# Shaping a minibinder against adenine phosphoribosyltransferase

The starting design is a 72-residue minibinder that lays two helices against adenine phosphoribosyltransferase, an enzyme of purine salvage.

Starting design: MSERIRKLSDYLPGLFFLARALDDLAYETKSKEIAEEANRLYHAAKAIFREVVAEYNKAAEEEDYERDIKDQ

Target: MQTDYAEVVRRTIRSVPDWPVPGVTFRDITPVLQDPRTFRALVDLFVYRYMRQRLDLVAGVDARGFILGSVLAYELNLGFVPVRKKGKLPYRTVAEEYSLEYGNATVEIHTDAVRTGQRVLLVDDLIATGGTMVAAIKLLQRLGANVVEAAAIIDLPYIGGSQHIAETGTPLYTVCQFSATD

Computed backbone of the complex, before any changes:
């Protein structure tokens, strides 16, 4: 029997209209995480894709990227490193600033998170503007990492983040997409 | 990539699908005995899968290092 795990995951994602503000539809992965069969199906999609790739570690973006990223690292017998918002990591860090509609945001990673030449899979839950993901890629590259691929569960292509990530030269994999009218 | 490394990588899809089949069987069966054994085998298959991935990555890393030194 062939089961389309990507379609199962997509159908299970909860779409919440007008949250957090009017005109936005939030794509909530909580029902995927709460159901053990669907959660396992989600993880299996990524494990299947990466099981034959040469990877040294998984990096996950604060905070929902930690969930998928840490499980993937465990399943692939790899280490996990967090990319966090400024001020959330103790010890020595390096930072990368990026622009928002108003103001700036910063992500950090430990100075010893990667060694030069290590092959890193970078994971988040959802790609909207791509700003955080692009910043994380730059940060890992500053530490000498080879970011082999960026990965997420959801792409919102109408917002343009997946194009911004493509412009960095880093490949992007996502399980499913939502349009503005979905 | 050496023949051994290639053979290690070739085992991964079989182990992956074995684990998936055992997980599905454990969920779908009405037999408590079958469910218990399928679940036990599932965890064993996952453990072996994880160790084969580790061995493959280590061997591939060592091969890349030797190639890089040789090309210098």
């Amino acid at each position: 029997m062939q089961t389309d795990y990507a379609e199962v995951v997509r159908r299970t994602i909860r779409s919440v209209p007008d949250w957090p503000v009017p005109g936005v539809t939030f794509r909530d992965i909580t029902p995927v995480l709460q159901d053990p069969r669907t959660f396992r199906a989600l993880v299996d999609l990524f494990v299947y894709r990466y099981m034959r790739q040469r990877l040294d570690l998984v990096a996950g973006v604060d905070a929902r990227g930690f969930i998928l990223g840490s499980v993937l690292a465990y399943e692939l017998n790899l280490g996990f490193v967090p990319v966090r918002k400024k001020g959330k990591l103790p010890y020595r860090t390096v930072a990368e600033e990026y622009s928002l509609e108003y103001g700036n945001a910063t992500v950090e990673i430990h100075t010893d998170a990667v060694r030069t030449g290590q092959r890193v899979l970078l994971v988040d839950d959802l790609i909207a503007t791509g700003g955080t993901m692009v910043a994380a890629i730059k940060l890992l590259q500053r530490l000498g990492a080879n970011v082999v691929e960026a990965a997420a569960i959801i792409d919102l292509p109408y917002i343009g983040g997946s194009q911004h990530i493509a412009e960095t030269g880093t490949p992007l994999y996502t399980v499913c997409q939502f349009s503005a009218t979905d | 990539m050496s023949e051994r490394i290639r053979k290690l990588s070739d085992y991964l899809p079989g182990l992956f699908f074995l684990a998936r089949a055992l997980d599905d069987l454990a969920y779908e069966t009405k037999s408590k005995e079958i469910a218990e054994e399928a679940n036990r085998l599932y965890h064993a298959a996952k453990a072996i899968f994880r160790e084969v991935v580790a061995e493959y990555n280590k061997a591939a890393e060592e091969e890349d290092y030797e190639r890089d030194i040789k090309d210098q």

None of these binders has been made or tested, so every structure and outcome here is a prediction.

Target residues are marked as such, and all others belong to the binder. Helix 1 sets Phe16 against target Asp44, Val47, Tyr48 and Met51, while Asp23 and Asp24 pair with target arginines and Arg20 hydrogen-bonds to target Tyr5. Helix 2 brings Phe49 to target Val47 and Met51, Arg50 to the stretch from target Tyr74 to Asn77, and its far end to the loop around target Arg54. Each trial changes the running best, initially this design, and is compared with it.

## Around target Arg37, Arg40 and Glu75

Problem 1. Phe17 rests on target Tyr48, Tyr42 rests on target Arg40, Lys46 forms a salt bridge with target Glu75, and Arg50 hydrogen-bonds to target Tyr74 and Asn77. What follows from Phe17 to Val, Tyr42 to Asp, Lys46 to His and Arg50 to Tyr?

Solution. The variant is far less likely to bind, by the model, and cannot be placed reliably. Removing two aromatic rings and two positive charges plausibly costs too much, but no single change can be blamed.

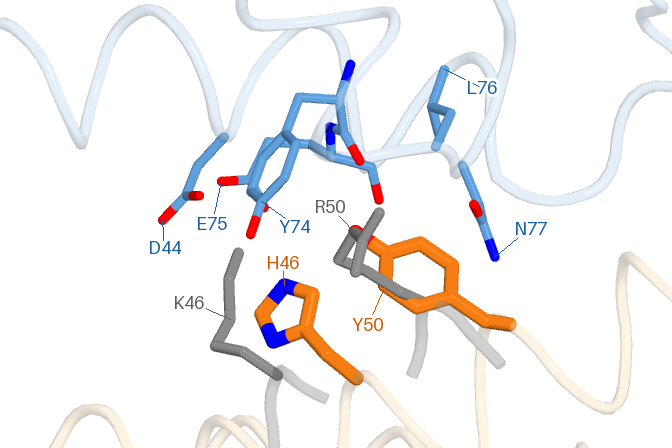
Arg50 to Tyr and Lys46 to His, overlaid on the earlier pose near target Asp44, Tyr74, Glu75 and Asn77, with old side chains gray, new ones orange and target residues blue. These views use one predicted model apiece and draw its polar contacts as dashes; some don't hold up in repeat predictions, and the text doesn't count them.

Problem 2. Asp23 forms salt bridges with target Arg37 and Arg40. How does Asp23 to Glu fare?

Solution. The modelled interface deteriorates sharply, leaving no trustworthy pose. Glutamate has the same charge but an extra methylene, which suggests that the carboxylate's exact position matters.

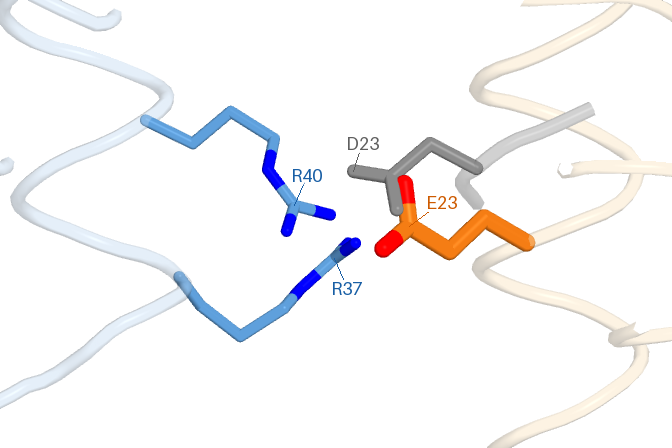
Asp23 to Glu, overlaid on the earlier pose beside target Arg37 and Arg40.

Problem 3. Ile5, early in helix 1, has no lasting contact with the target. What does Ile5 to Ser do?

Solution. The modelled interface improves, and Ser5 joins the running best. Serine makes no steady contact either, so the contacts do not explain the gain.

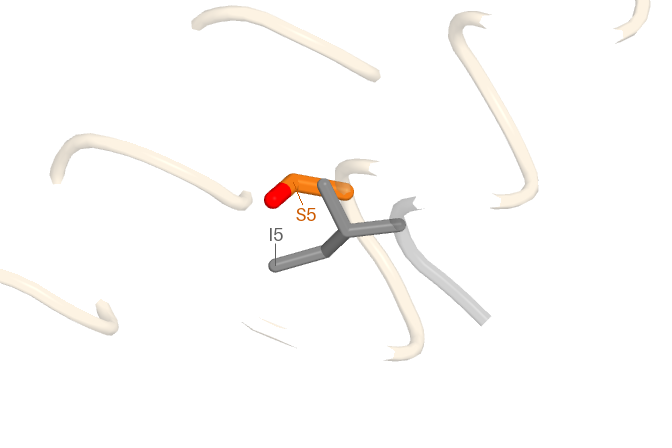
Ile5 to Ser, with no target residue near enough to draw.

Problem 4. Asp24 forms a salt bridge with target Arg37. What comes of Asp24 to Glu?

Solution. The predicted chance of binding is about the same, and Asp24 stays. Glu24 only grazes target Tyr5 and Arg37, so this salt bridge appears dispensable.

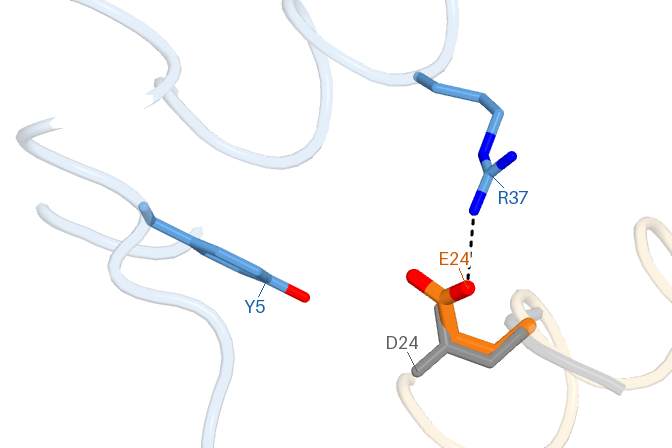
Asp24 to Glu beside target Tyr5 and Arg37.

Problem 5. With Ser5 in place, Asp23 pairs with target Arg37 and Arg40, and its backbone hydrogen-bonds to the former. How does Asp23 to Glu fare here?

Solution. By the model, this design is much less likely to bind. Glu23 keeps the bridge to target Arg40 but loses target Arg37, despite a new hydrogen bond elsewhere from Asn57 to the backbone of target Leu55. The longer side chain probably fits the arginine pair poorly.

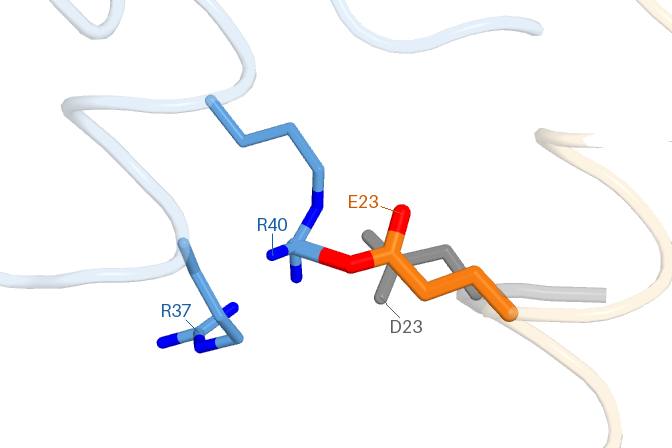
Asp23 to Glu with target Arg37 and Arg40.

Problem 6. Tyr27 lies against target Arg37. What is the effect of Tyr27 to Gln?

Solution. A large deterioration of the modelled interface follows, and the binder's position becomes uncertain. An aromatic ring offers arginine a broad, flat surface, which flexible glutamine presumably cannot replace.

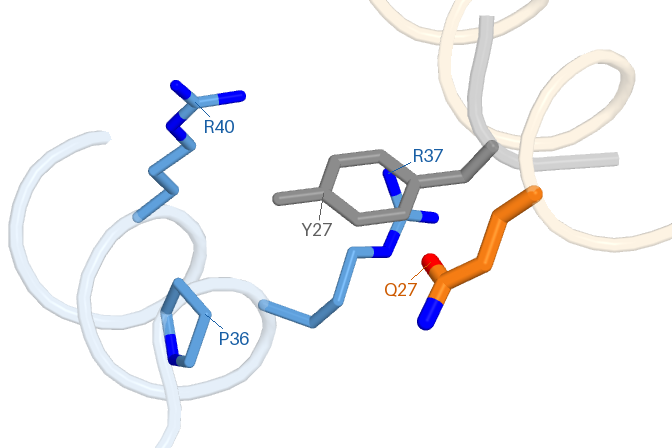
Tyr27 to Gln, overlaid on the earlier pose near target Pro36, Arg37 and Arg40.

Problem 7. Ser9 brushes target Arg52, Lys46 pairs with target Glu75, Arg50 hydrogen-bonds to the backbone of target Tyr74, and Ala54 meets target Asn77. What happens with Ser9 to Asp, Lys46 to Leu, Arg50 to Lys and Ala54 to Ser?

Solution. Binding becomes far less likely, by the model, with no dependable pose. Leucine cannot form a salt bridge, and lysine lacks arginine's spread of hydrogen-bond donors. Either could matter, but the changes are not separated.

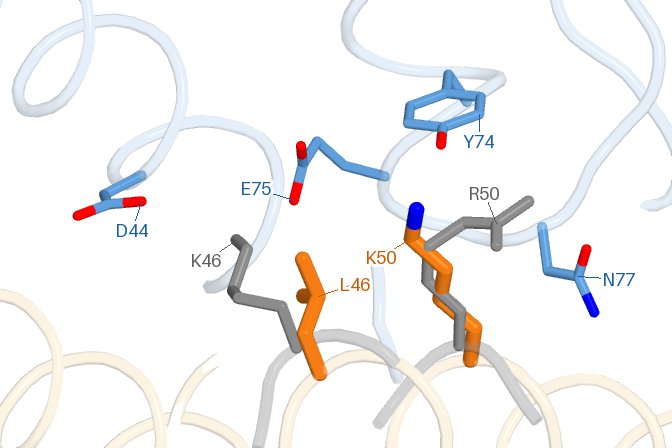
Arg50 to Lys and Lys46 to Leu, overlaid with target Asp44, Tyr74, Glu75 and Asn77.

## Target Arg54, Arg40 and the hydrophobic centre

Problem 8. Asp64, far along helix 2, forms a salt bridge with target Arg54. What does Asp64 to Glu bring?

Solution. This design is more likely to bind, by the model, and becomes the running best. Glu64 keeps the bridge and also lies along target Arg54, while Tyr56 and Asn57 gain hydrogen bonds to the backbone of target Arg54 and Leu55, respectively. The extra reach may let helix 2 settle against this loop.

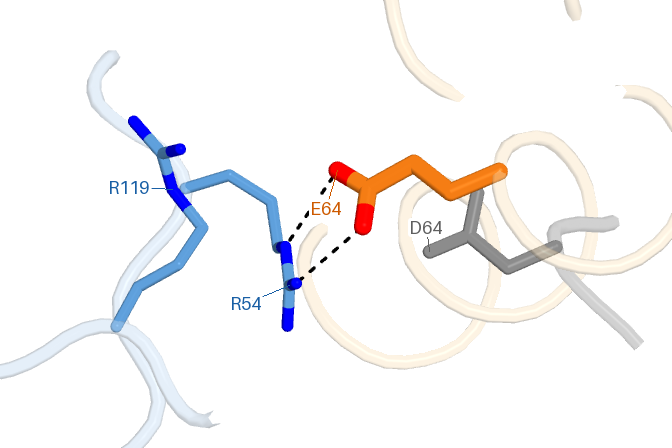
Asp64 to Glu near target Arg54 and Arg119.

Problem 9. In the design carrying Ser5 and Glu64, Asp23 still bridges target Arg37 and Arg40. What is the result of Asp23 to Glu?

Solution. The modelled interface deteriorates. Glu23 holds target Arg40 alone and approaches the like charge of target Asp44, while Tyr56 loses contact with target Gln53 and Arg54. Glutamate has now fared worse in three backgrounds, pointing to a preference for the shorter acid.

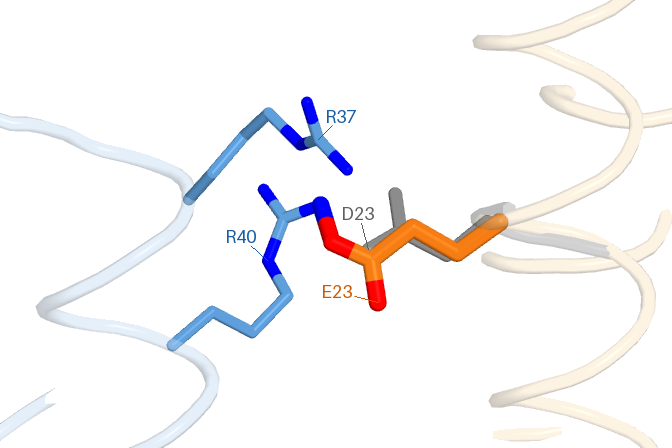
Asp23 to Glu alongside target Arg37 and Arg40.

Problem 10. Tyr42 makes only light contact with target Arg40. How does Tyr42 to Ala turn out?

Solution. The model rates the variant less likely to bind. Ala42 has no steady target contact. Asp24 gains a bridge to target Arg40, but Lys46 loses target Glu75 and Tyr56 loses target Arg54. The ring may help position helix 2 more than its own contact suggests.

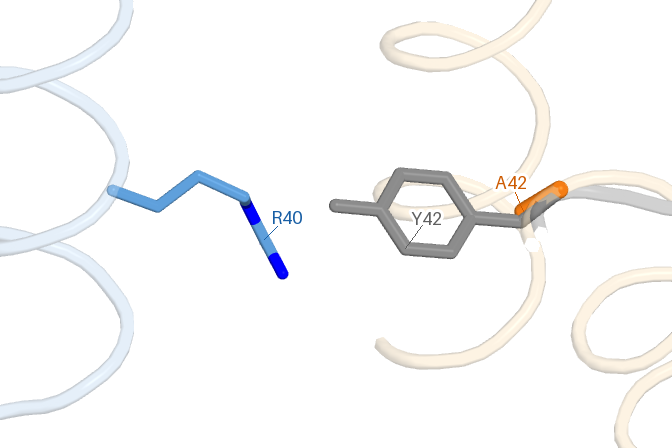
Tyr42 to Ala next to target Arg40.

Problem 11. Phe16 nestles among target Asp44, Val47, Tyr48 and Met51. What follows from Phe16 to Met?

Solution. Here the modelled interface deteriorates greatly. Met16 keeps the other contacts but misses target Tyr48, as Phe17 now does too. Packing by Asp23 and Arg50 also thins, and new polar contacts from Asp24 and Lys46 do not compensate. The patch seems to need a broad ring, beyond simple hydrophobicity.

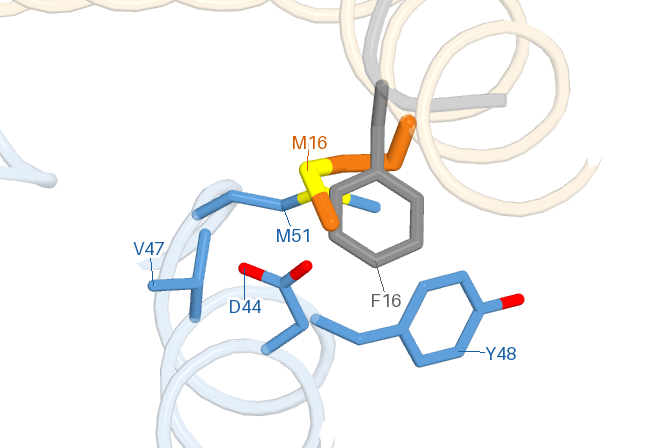
Phe16 to Met among target Asp44, Val47, Tyr48 and Met51.

## The loop at target Arg52 and its neighbouring helices

Problem 12. Pro13 touches target Met51 and Arg52, Asp24 pairs with target Arg37, Ala54 meets target Asn77, and Ala60 meets target Arg54. What comes of Pro13 to Val, Asp24 to Glu, Ala54 to Val and Ala60 to Val?

Solution. The modelled interface improves, and all four changes enter the running best. Val13, Val54 and Val60 rest against target Arg52, Asn77 and Arg54, respectively, and Asn57 gains contact with target Arg54. Glu24 has no steady partner, Ser9 and Asp10 lose polar bonds to target Arg52, and Leu12 and position 13 draw away from target Met51. Larger side chains may fill gaps, and removing proline may steady helix 1, but neither effect is isolated.

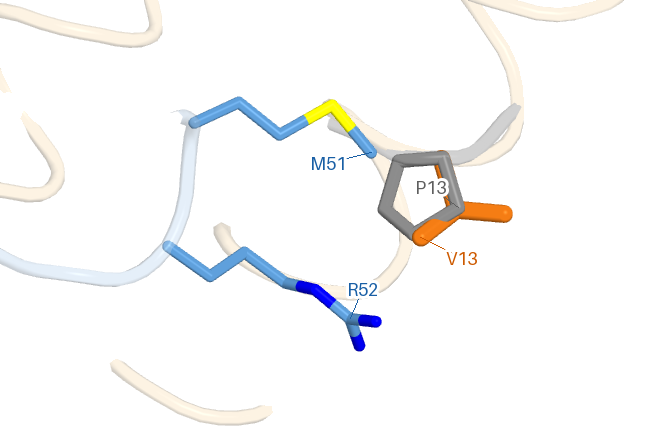
Pro13 to Val beside target Met51 and Arg52.

Problem 13. Val13 touches target Arg52, Tyr42 touches target Arg40, Phe49 covers target Val47 and Met51, and Val53 meets target Leu76. How do Val13 to Pro, Tyr42 to Ala, Phe49 to His and Val53 to Phe fare together?

Solution. They leave the design far less likely to bind, by the model, and without a credible pose. Ala42 was already unfavorable alone. Polar histidine on a hydrophobic patch and a bulky ring at position 53 could add to the damage.

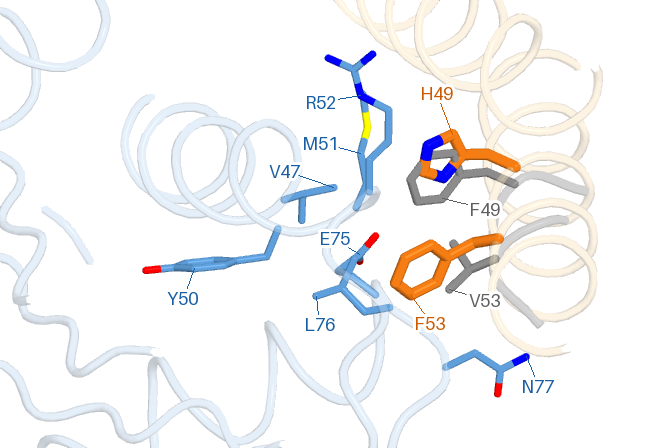
Phe49 to His and Val53 to Phe, overlaid on the earlier pose near target Val47, Met51 and Leu76.

Problem 14. Ser9 just reaches target Arg52. What does Ser9 to Arg do?

Solution. The modelled interface deteriorates. Arg9 lies against target Arg52, and Val13 loses its contact there. The new arginine may displace useful packing while bringing two positive charges together.

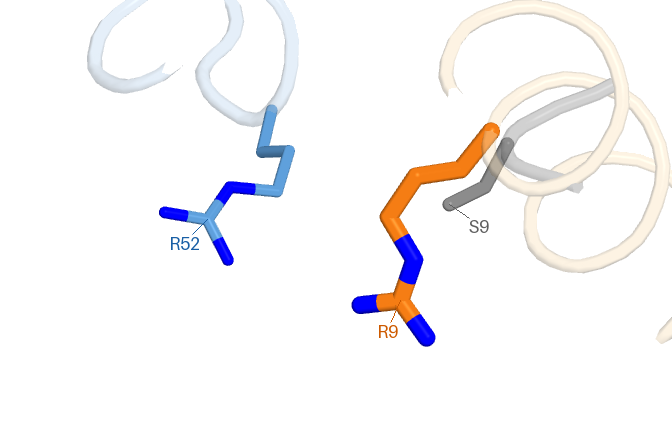
Ser9 to Arg beside target Arg52.

Problem 15. Val13 sits against target Arg52. What is the effect of Val13 to Ile?

Solution. The modelled interface is essentially unchanged, so Val13 remains. Ile13 makes the same contact, suggesting that either branched hydrophobic residue suits the aliphatic stem of this arginine.

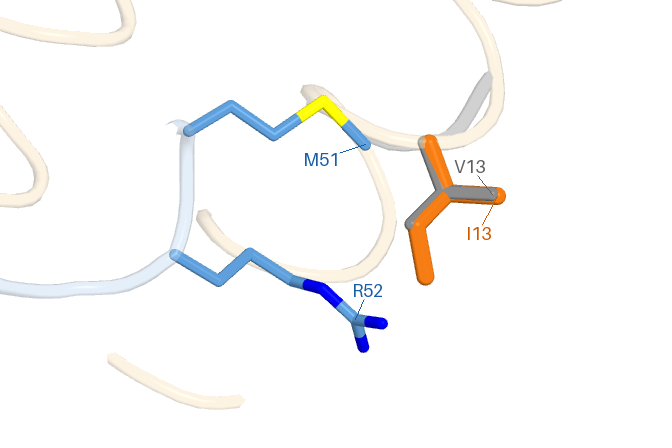
Val13 to Ile near target Met51 and Arg52.

Problem 16. Ser9 skims target Arg52, Leu12 skims target Met51 and Arg52, Arg50 bonds to target Tyr74 and Asn77, and Asn57 touches target Arg54. What happens with Ser9 to Asn, Leu12 to Met, Arg50 to His and Asn57 to Asp?

Solution. By the model, binding is much less likely. Asn9 stays marginal, and Met12 meets target Met51. His50 hydrogen-bonds to target Glu75 but loses target Asn77 and the bond to target Tyr74. Asp57 leaves target Arg54, and Tyr56 lets go of target Arg52. Histidine's shorter reach is a plausible cause, though it is not tested alone.

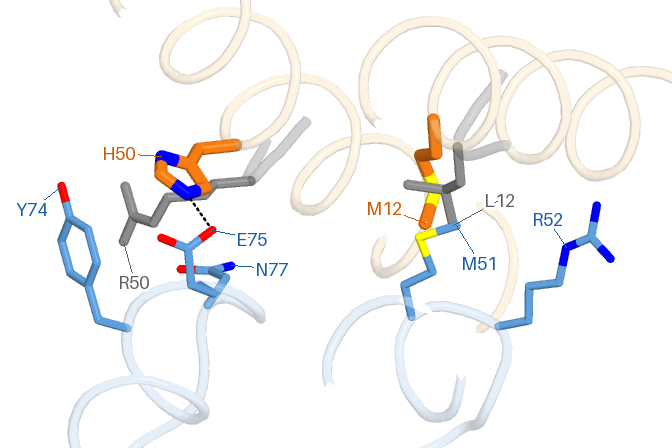
Arg50 to His and Leu12 to Met with target Met51, Arg52, Tyr74, Glu75 and Asn77.

Problem 17. Phe16 fills the central patch, Glu28 grazes target Arg37, Lys46 pairs with target Glu75, and Glu61 grazes target Arg54. What results from Phe16 to Asn, Glu28 to Met, Lys46 to Glu and Glu61 to Gln?

Solution. The modelled interface deteriorates severely, and no reliable placement emerges. Losing the central ring and setting an acid opposite target Glu75 are both likely costs, in unknown proportions.

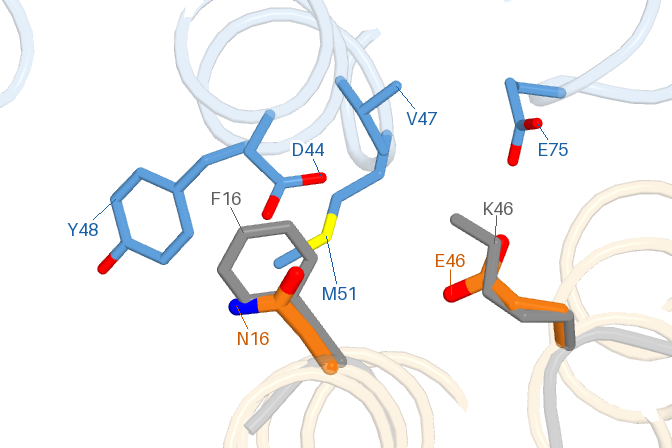
Phe16 to Asn and Lys46 to Glu, overlaid on the earlier pose near target Val47, Tyr48, Met51 and Glu75.

Problem 18. Ala45, in helix 2, has no regular contact with the target. How does Ala45 to Val fare?

Solution. The variant is about as likely to bind, by the model, and Ala45 is kept. Val45 also stays clear of the target. Asp23 regains a bridge to target Arg37 without evident benefit, so that bridge alone may not explain the preference for aspartate.

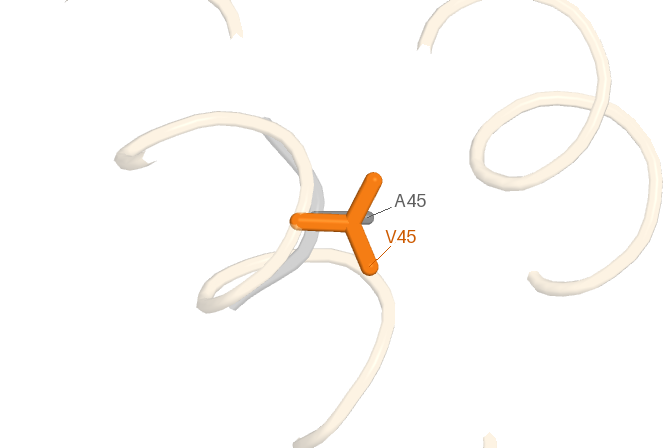
Ala45 to Val, with no target residue close enough to show.

## What the target wants

The best design overall comes from trial 12 and carries Ser5, Val13, Glu24, Val54, Val60 and Glu64. By the model, it is far more likely to bind than the start, and its interface is predicted with confidence.

Final design: MSERSRKLSDYLVGLFFLARALDELAYETKSKEIAEEANRLYHAAKAIFREVVVEYNKAVEEEEYERDIKDQ

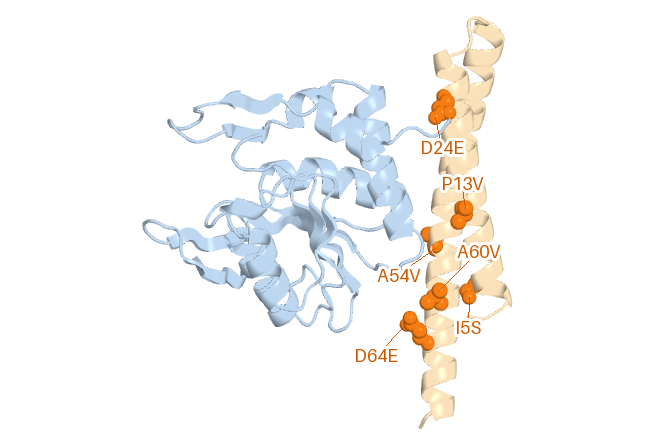
The final complex, with the target pale blue, the binder pale orange and side chains that differ from the start as orange spheres.

The predictions favor an aromatic centre, with Phe16 spanning target Asp44, Val47, Tyr48 and Met51, flanked by Phe17 and Phe49. At target Arg37 and Arg40 they favor the rings of Tyr27 and Tyr42 and a short acid at position 23, whereas target Arg54 suits the longer Glu64. Valine or isoleucine serves at position 13, and position 24 accepts either acid.

The best design also keeps Arg20 on target Tyr5, Tyr56 on target Arg52, valines at 53, 54 and 60, and the positive Lys46 and Arg50 facing target Tyr74 to Asn77. Every variant replacing Lys46 or Arg50 fares far worse, though always alongside other changes.

The predictions argue against removing the rings at positions 16, 27 and 42, lengthening Asp23, or placing arginine at position 9 beside target Arg52.